# Reading an interface edit by edit: a minibinder for an ArpU family protein

The target is a phage transcriptional regulator of the ArpU family, from Brevibacillus.

Target sequence: METWFAFSTAKVNWPATQRRVKKALDLARDFIRMGFHPGIEARTTAGWHSTPSTVTNKFRSSTEDAAVRNATIEQERREYVERILAAVNRLSSRERELIWTRWFDGEDRTDIEAYIMLNMTHSSYYRTRSSAFRKLAGGLGMEVYDEEESPA

Starting minibinder, 79 residues long: SLTPDEKAAVLKAKIDAYYGEYKGSDAHLLIEMLQILQRKVKRVEETKDPALKEKYANQLERSFGGFLKNLADYKRENA

Modelled complex:
């Protein structure tokens, strides 16, 4: 039974998964630097115009589509940041401090700058980062697999 | 207590001494840390805003502590 589970599960490509997690953290940092503020009220306004006229409906529909598209993009970016930060918050205290210092405390740090700032040795830093990245990958569904099925 | 500039000057002397000790050796990671610290010293010296200068001096001091921890680890592994 366990052998079948192992063979039915594609192997996680850890190097590719780590790169994906790192890019996700970089993107969240970029969105935060762009001024995203979690907690913007959800839109609850009911429908706009109920009159299905051609010209007026087309004009209002086009304006509503643009407003919905802009709100949707902003909401998606805000939700992305919130999802990343929620996953970071579920890390251990040490892991969370590491990720925050490296990506989210307002400085553009390299890994080496981060771990001397954290008072960590090289080996301790990368061991902790690896543990954090594994948890983030699982929590965010960011695993990359060696045998990806072609979607074509 | 030391001003940010006095703190940077004290740490600069120590950092430069360590850099002189290890430059040209195979301790590549320690050398890179020392070069980072030298850039952080320069950032303290060049910052004019007193609050930001103090922040950078404190970060320099913490980062120097991180270097010392890695130096101790290096010495233990290469003793």
């Amino acid at each position: 039974m366990e052998t079948w589970f192992a063979f039915s599960t594609a192997k996680v490509n850890w190097p590719a998964t780590q790169r994906r997690v790192k890019k996700a953290l970089d993107l969240a940092r970029d969105f935060i630097r762009m001024g995203f503020h979690p907690g913007i009220e959800a839109r609850t306004t009911a429908g706009w115009h109920s009159t299905p006229s051609t010209v007026t409906n087309k004009f209002r529909s086009s304006t509503e589509d643009a407003a919905v598209r802009n709100a949707t993009i902003e909401q998606e970016r805000r939700e992305y940041v919130e999802r990343i930060l929620a996953a970071v918050n579920r890390l251990s205290s040490r892991e969370r401090e590491l990720i925050w210092t490296r990506w989210f405390d307002g400085e553009d740090r390299t890994d080496i700058e981060a771990y001397i700032m954290l008072n960590m040795t090289h080996s301790s830093y990368y061991r902790t980062r690896s543990s954090a990245f594994r948890k983030l990958a699982g929590g965010l569904g960011m695993e990359v697999y060696d045998e990806e099925e072609s979607p074509a | 207590s030391l001003t940010p500039d006095e703190k940077a000057a004290v740490l600069k002397a120590k950092i430069d001494a360590y850099y002189g000790e290890y430059k040209g050796s195979d301790a590549h990671l320690l050398i890179e840390m020392l070069q980072i610290l030298q850039r952080k010293v320069k950032r303290v010296e060049e910052t004019k805003d007193p609050a930001l200068k103090e922040k950078y001096a404190n970060q320099l001091e913490r980062s120097f502590g991180g270097f010392l921890k890695n130096l101790a680890d290096y010495k233990r592994e290469n003793a």

The site is a short target helix and its surroundings. I112, Y115, I116 and M117 form a hydrophobic patch, bordered by charged E107, R109 and E113 and by the stretch from N119 to H122. The binder meets it with helices 2 and 3.

Nothing here is measured: both the structures and the outcomes come from computational prediction. Each round edits the running best, initially the starting design, and is compared with it.

## Round 1: L29Y

Problem: Binder L29, in helix 2, rests against target I112 and H122. What happens with tyrosine here?

Solution: The variant is predicted to bind far more weakly and is dropped. It has no reliable placement on the target, perhaps because the rigid ring needs more room than leucine.

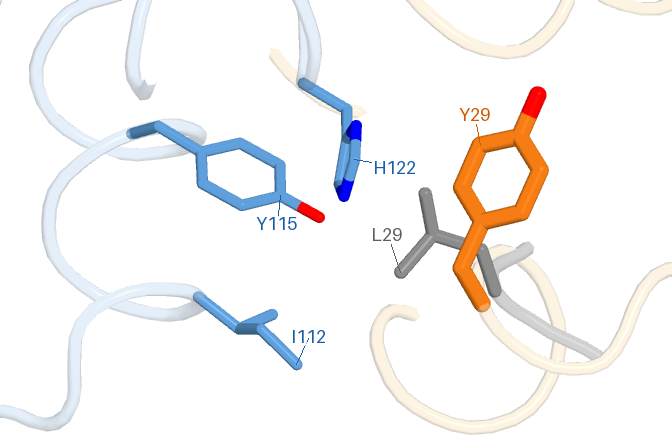
L29Y near target I112, Y115 and H122, with the old side chain gray, the new one orange and target residues blue. The close-ups each come from a single predicted structure, whose polar contacts are dashed; the text follows the consensus of the predictions, so the two can differ.

## Round 2: K55T

Problem: Binder K55, in helix 3, only grazes target E107. How does threonine compare?

Solution: The modelled interaction gets weaker, so lysine stays. The bound arrangement becomes uncertain. Opposite charges attract even without close contact, and short, neutral threonine may forfeit that pull.

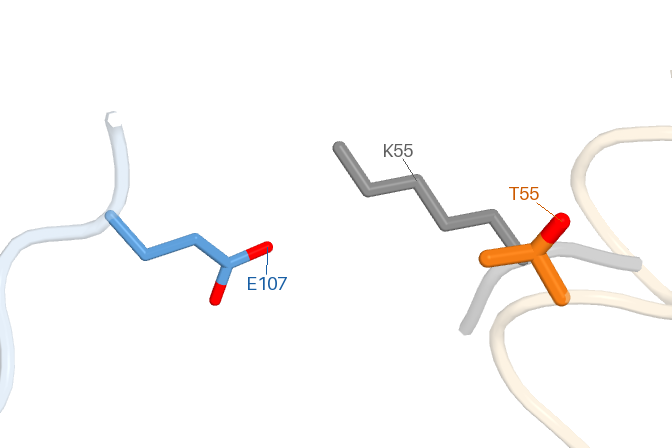
K55T beside target E107.

## Round 3: S63F

Problem: Binder S63, in helix 3, sits against target I116. What does phenylalanine do there?

Solution: S63F is a far poorer predicted binder and is set aside. No convincing complex emerges. Although I116 is hydrophobic, the space beside it may be too tight for a ring.

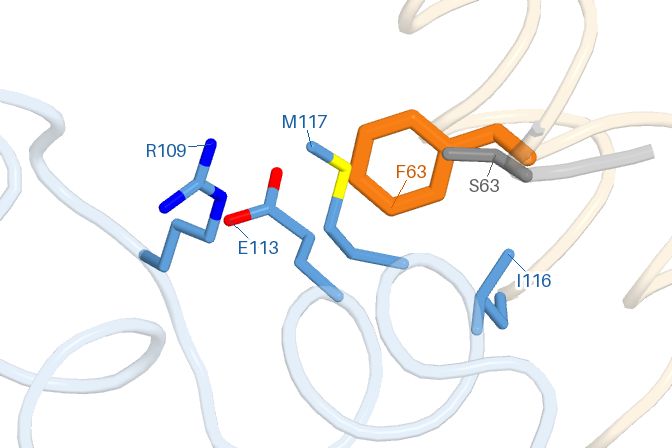
S63F with target R109, E113, I116 and M117.

## Round 4: M33Y

Problem: Binder M33, in helix 2, lies against target Y115 and I116. How does tyrosine fare in its place?

Solution: The edit is expected to reduce affinity sharply and is not kept. The binder's position is now in doubt. Methionine can bend to fit a hydrophobic surface, whereas a broad ring with a polar tip probably cannot.

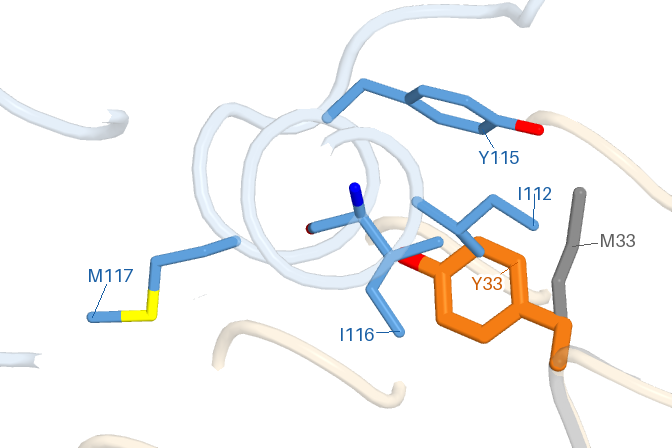
M33Y, overlaid on the earlier design's pose, with target I112, Y115, I116 and M117.

## Round 5: L37R

Problem: Binder L37, in helix 2, just brushes target I116. What follows when it becomes arginine?

Solution: Predicted binding is much weaker, and leucine remains. There is no trustworthy complex to inspect, but a long, charged side chain could disturb either the hydrophobic interface or the binder's own packing.

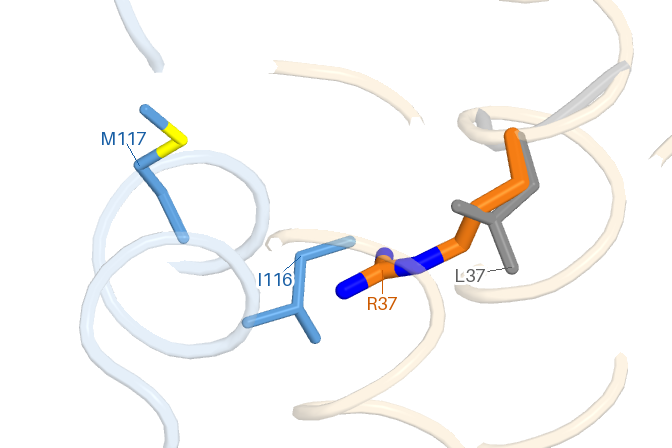
L37R, overlaid on the earlier design's pose, near target I116 and M117.

## Round 6: K69N

Problem: Binder K69, in helix 3, touches target N119 and T121 and hydrogen bonds to the N119 backbone. What changes with asparagine?

Solution: Predicted affinity is about the same, and the running best stands. N69 keeps the hydrogen bond but loses the packing, suggesting that lysine's length and charge are dispensable.

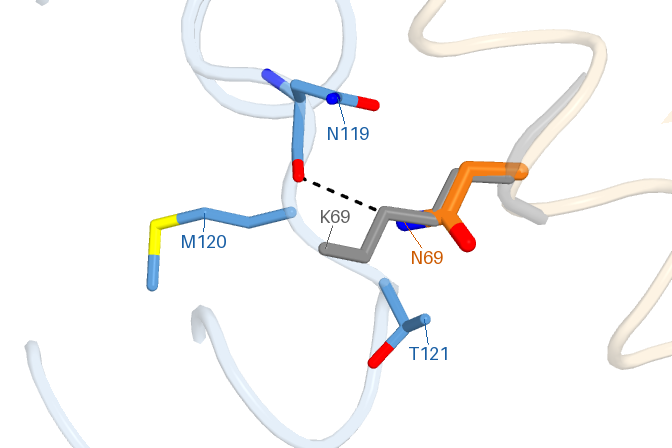
K69N alongside target N119, M120 and T121.

## Round 7: S63N

Problem: How does asparagine compare with binder S63, which contacts target I116?

Solution: It is far inferior by the score, so serine stays. The binder finds no dependable fit. Since polar asparagine and nonpolar phenylalanine both fare badly, their extra size is the likely cause.

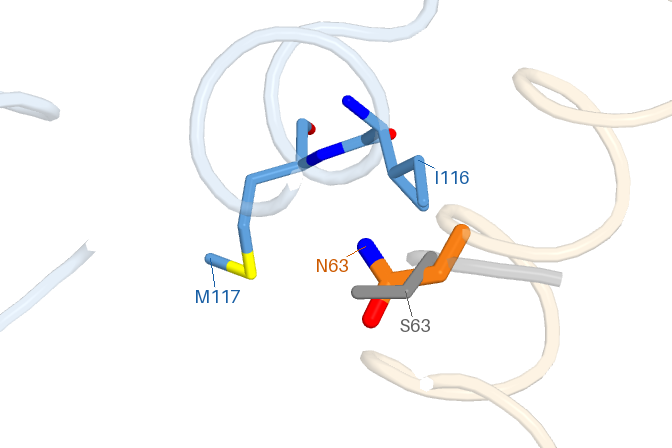
S63N next to target I116 and M117.

## Round 8: L37V and K69S

Problem: Binder L37 lightly touches target I116, while binder K69 meets target N119 and T121. What if they shorten to valine and serine, respectively?

Solution: The modelled interaction gets much weaker, and neither edit is kept. The complex is too uncertain to read. Valine may support the helix less well, and serine may not reach N119, but their effects cannot be separated.

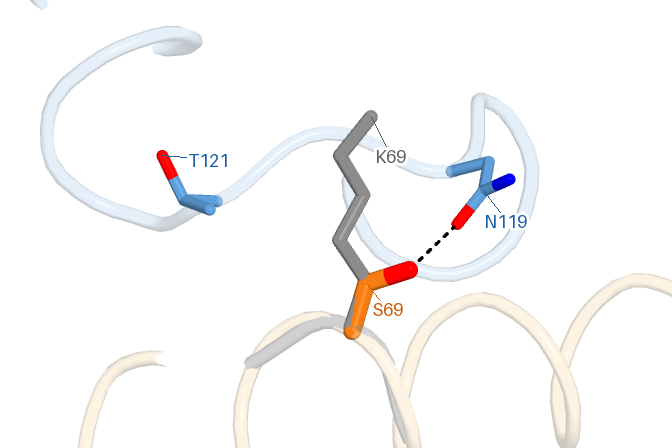
K69S with target N119 and T121.

## Round 9: D73A

Problem: Binder D73, in helix 3, leans on target T121. What is the effect of trimming it to alanine?

Solution: The variant is predicted to bind more tightly and becomes the running best. A73 hardly reaches T121. Alanine favors helices and may also avoid the cost of partly shielding a charge from water.

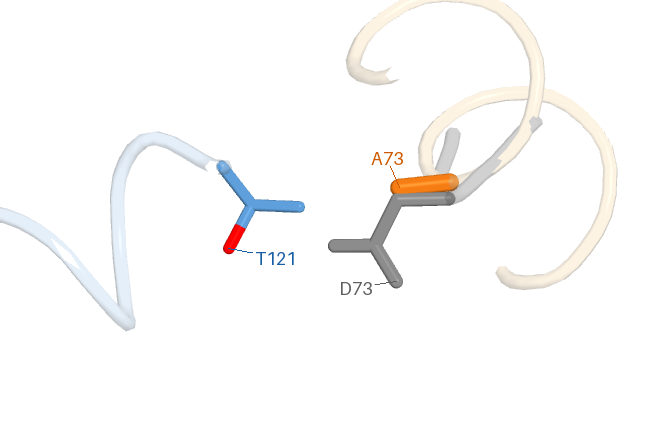
D73A opposite target T121.

## Round 10: E77K

Problem: Binder E77, near the end of helix 3, has no lasting target contact. Does reversing its charge matter?

Solution: Expected affinity is essentially unchanged, and the edit is left out. K77 makes no lasting contact either, probably because it lies outside the interface.

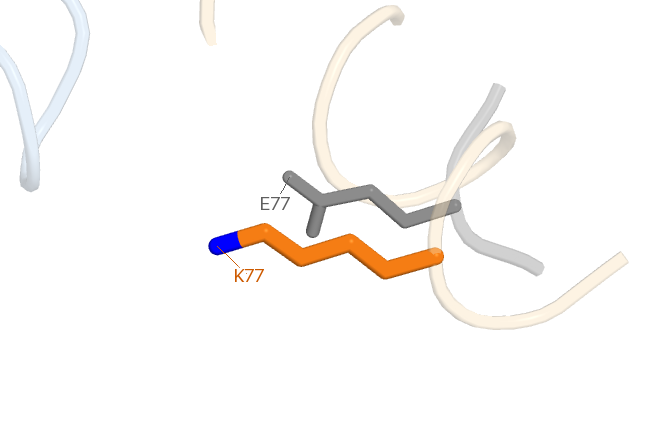
E77K, with no target residue close enough to draw.

## Round 11: I36V

Problem: Binder I36, in helix 2, nestles against target I112 and E113. How does valine, one carbon smaller, perform?

Solution: I36V is a much poorer predicted binder and is discarded. V36 touches target E113 and I116, binder L37 settles onto I116, and binder L29 loses I112. Binder K40 also comes close to target R109. Reduced coverage of I112 and repulsion between these positive charges may both contribute.

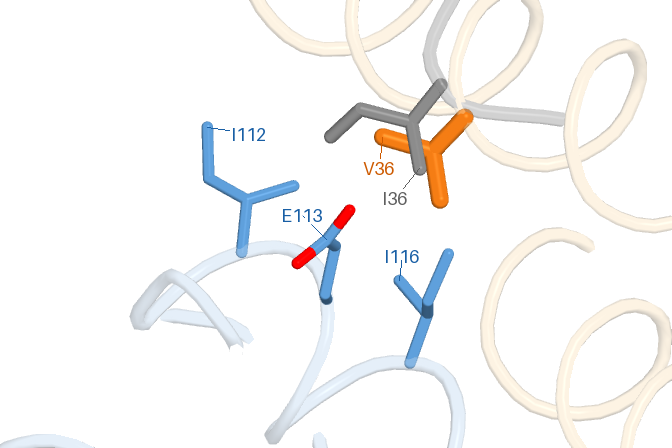
I36V among target I112, E113 and I116.

## Round 12: I36P

Problem: What if proline replaces binder I36 against target I112 and E113?

Solution: A large loss of affinity is predicted, so isoleucine is retained. No binding mode is well defined. Proline lacks the backbone hydrogen that helices use for bonding, so it probably distorts helix 2 while removing hydrophobic bulk.

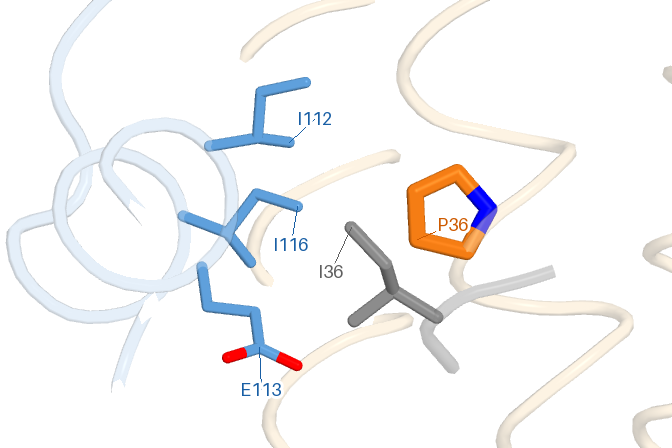
I36P with target I112, E113 and I116.

## Round 13: K40S

Problem: Binder K40, in helix 2, makes no persistent contact with the target. What does serine change?

Solution: The edit is expected to enhance affinity and joins D73A in the running best. S40 has no persistent contact either, so contacts do not explain the gain. Relief of repulsion from target R109, which K40 approaches in round 11, is one possibility.

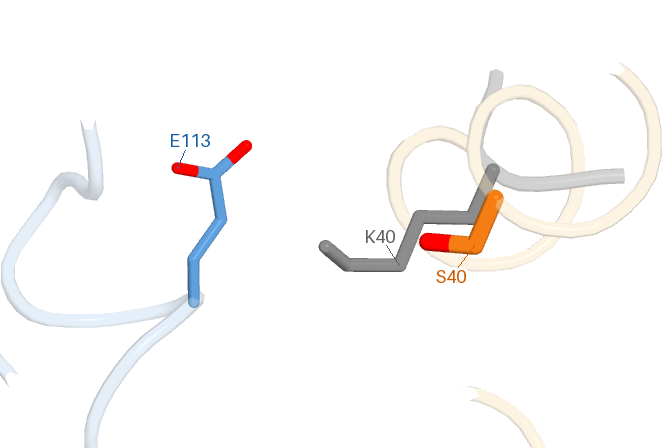
K40S near target E113.

## Round 14: M33I and K69V

Problem: Binder M33 contacts target Y115 and I116, while binder K69 touches target T121 and hydrogen bonds to N119. How do isoleucine at 33 and valine at 69 fare together?

Solution: The modelled interaction gets stronger, and both edits are carried forward. I33 rests on I116 and V69 on T121, giving up their other contacts. Elsewhere, binder K55 forms a salt bridge with target E107, and the binder's G66 backbone regains a hydrogen bond to N119 seen in the starting design. Binder L29 loses target I112. Compact hydrophobic side chains may seat the helices better, though neither edit can be credited alone.

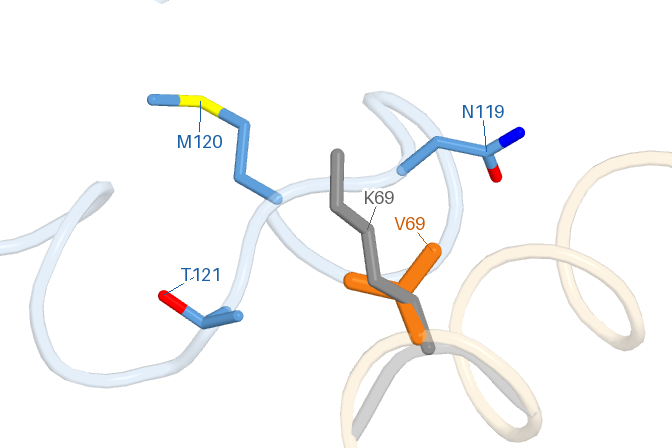
K69V beside target N119, M120 and T121.

## Round 15: S40N and Q59E

Problem: Binder S40 has no regular target partner, and binder Q59, in helix 3, lies against target M117. What do asparagine at 40 and glutamate at 59 bring?

Solution: The pair is about level by the score and is not adopted. N40 still lacks a partner. E59 keeps M117 and forms a salt bridge with target R109, but sits near negative E107, so attraction and repulsion may cancel.

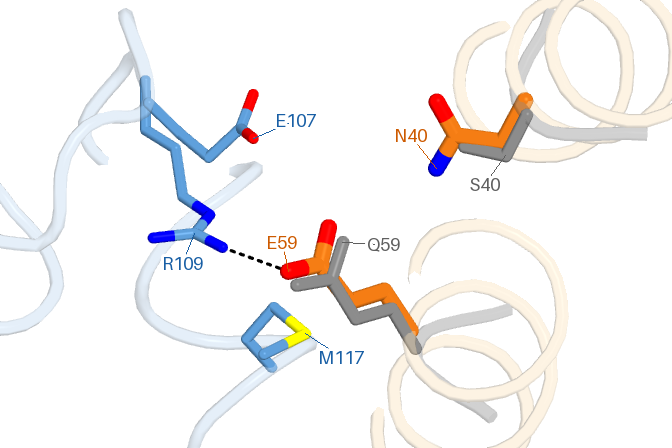
Q59E and S40N with target E107, R109 and M117.

## Round 16: Q59D

Problem: How does the shorter, acidic aspartate compare with binder Q59 against target M117?

Solution: Predicted binding hardly moves, and glutamine stays. D59 also lies near target E107, without the salt bridge. All the residues tried here touch M117, which may matter more than their charge.

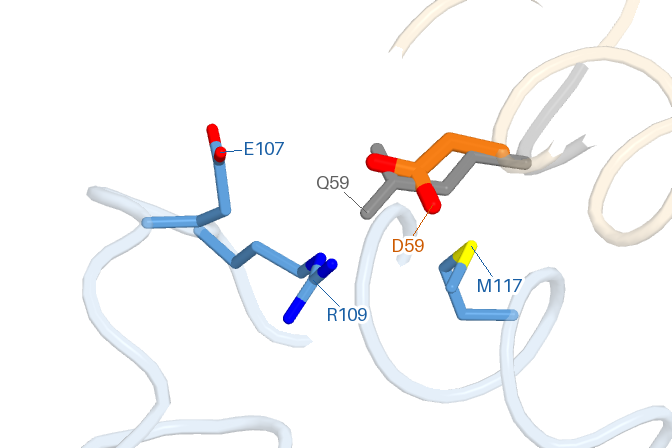
Q59D near target E107, R109 and M117.

## Round 17: G65T

Problem: Binder G65, in helix 3, makes only glancing contact with target N119. What happens when it gains threonine's side chain?

Solution: The variant is a comparable predicted binder, leaving the running best unchanged. T65 presses against N119 while binder V69 loses target T121, plausibly an even trade.

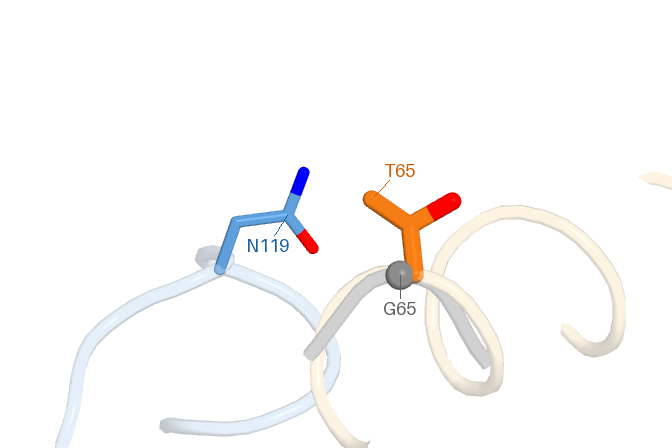
G65T next to target N119.

## Round 18: L29M

Problem: Binder L29 now rests against target H122. What does methionine do here?

Solution: The modelled interaction holds about steady, and leucine is kept. M29 preserves the H122 contact, suggesting that a flexible hydrophobic chain fits where tyrosine's ring does not.

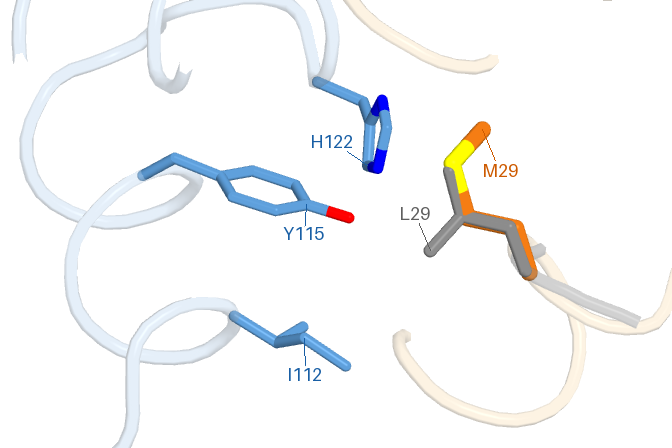
L29M with target I112, Y115 and H122.

## The overall best

The best design comes from round 14 and carries M33I, K40S, K69V and D73A. It is a far better predicted binder than the start, with a confidently modelled interface.

Its sequence: SLTPDEKAAVLKAKIDAYYGEYKGSDAHLLIEILQILQRSVKRVEETKDPALKEKYANQLERSFGGFLVNLAAYKRENA

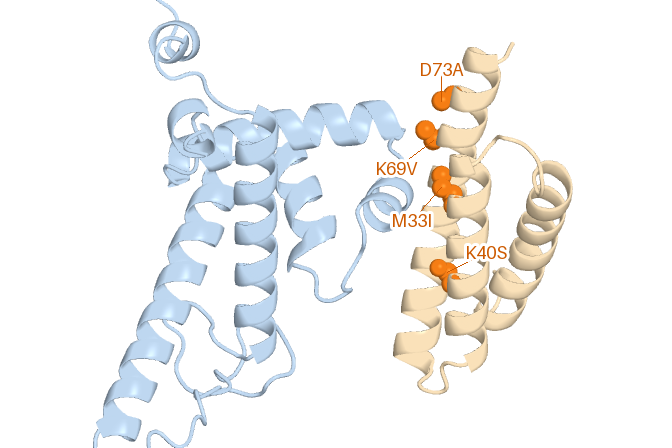
The whole final complex, with the target pale blue, the binder pale orange and side chains that differ from the start as orange spheres.

## What this target wants

The predictions favor nonaromatic hydrophobic side chains along binder helix 2: isoleucine at 36 against target I112 and E113, isoleucine or methionine at 33 against I116, leucine or methionine at 29 against H122, and leucine at 37. On helix 3, position 63 appears to need something as small as serine to face I116.

Around this center, the best model pairs binder R43 and K55 with target E107. Binder E32 meets target I112, and binder Q59 and R62 cover target M117, with 59 also accepting acidic residues. Binder G66 hydrogen bonds through its backbone to target N119, and binder N70 bonds to the backbone of target M120 and H122. Of these surrounding positions, only 55 and 59 are tested by edits.

At the rim, the predictions favor compact, uncharged residues at binder 40, 69 and 73. They argue against tyrosine at 29 or 33, valine or proline at 36, arginine at 37, threonine in place of the positive charge at 55, and added bulk at 63.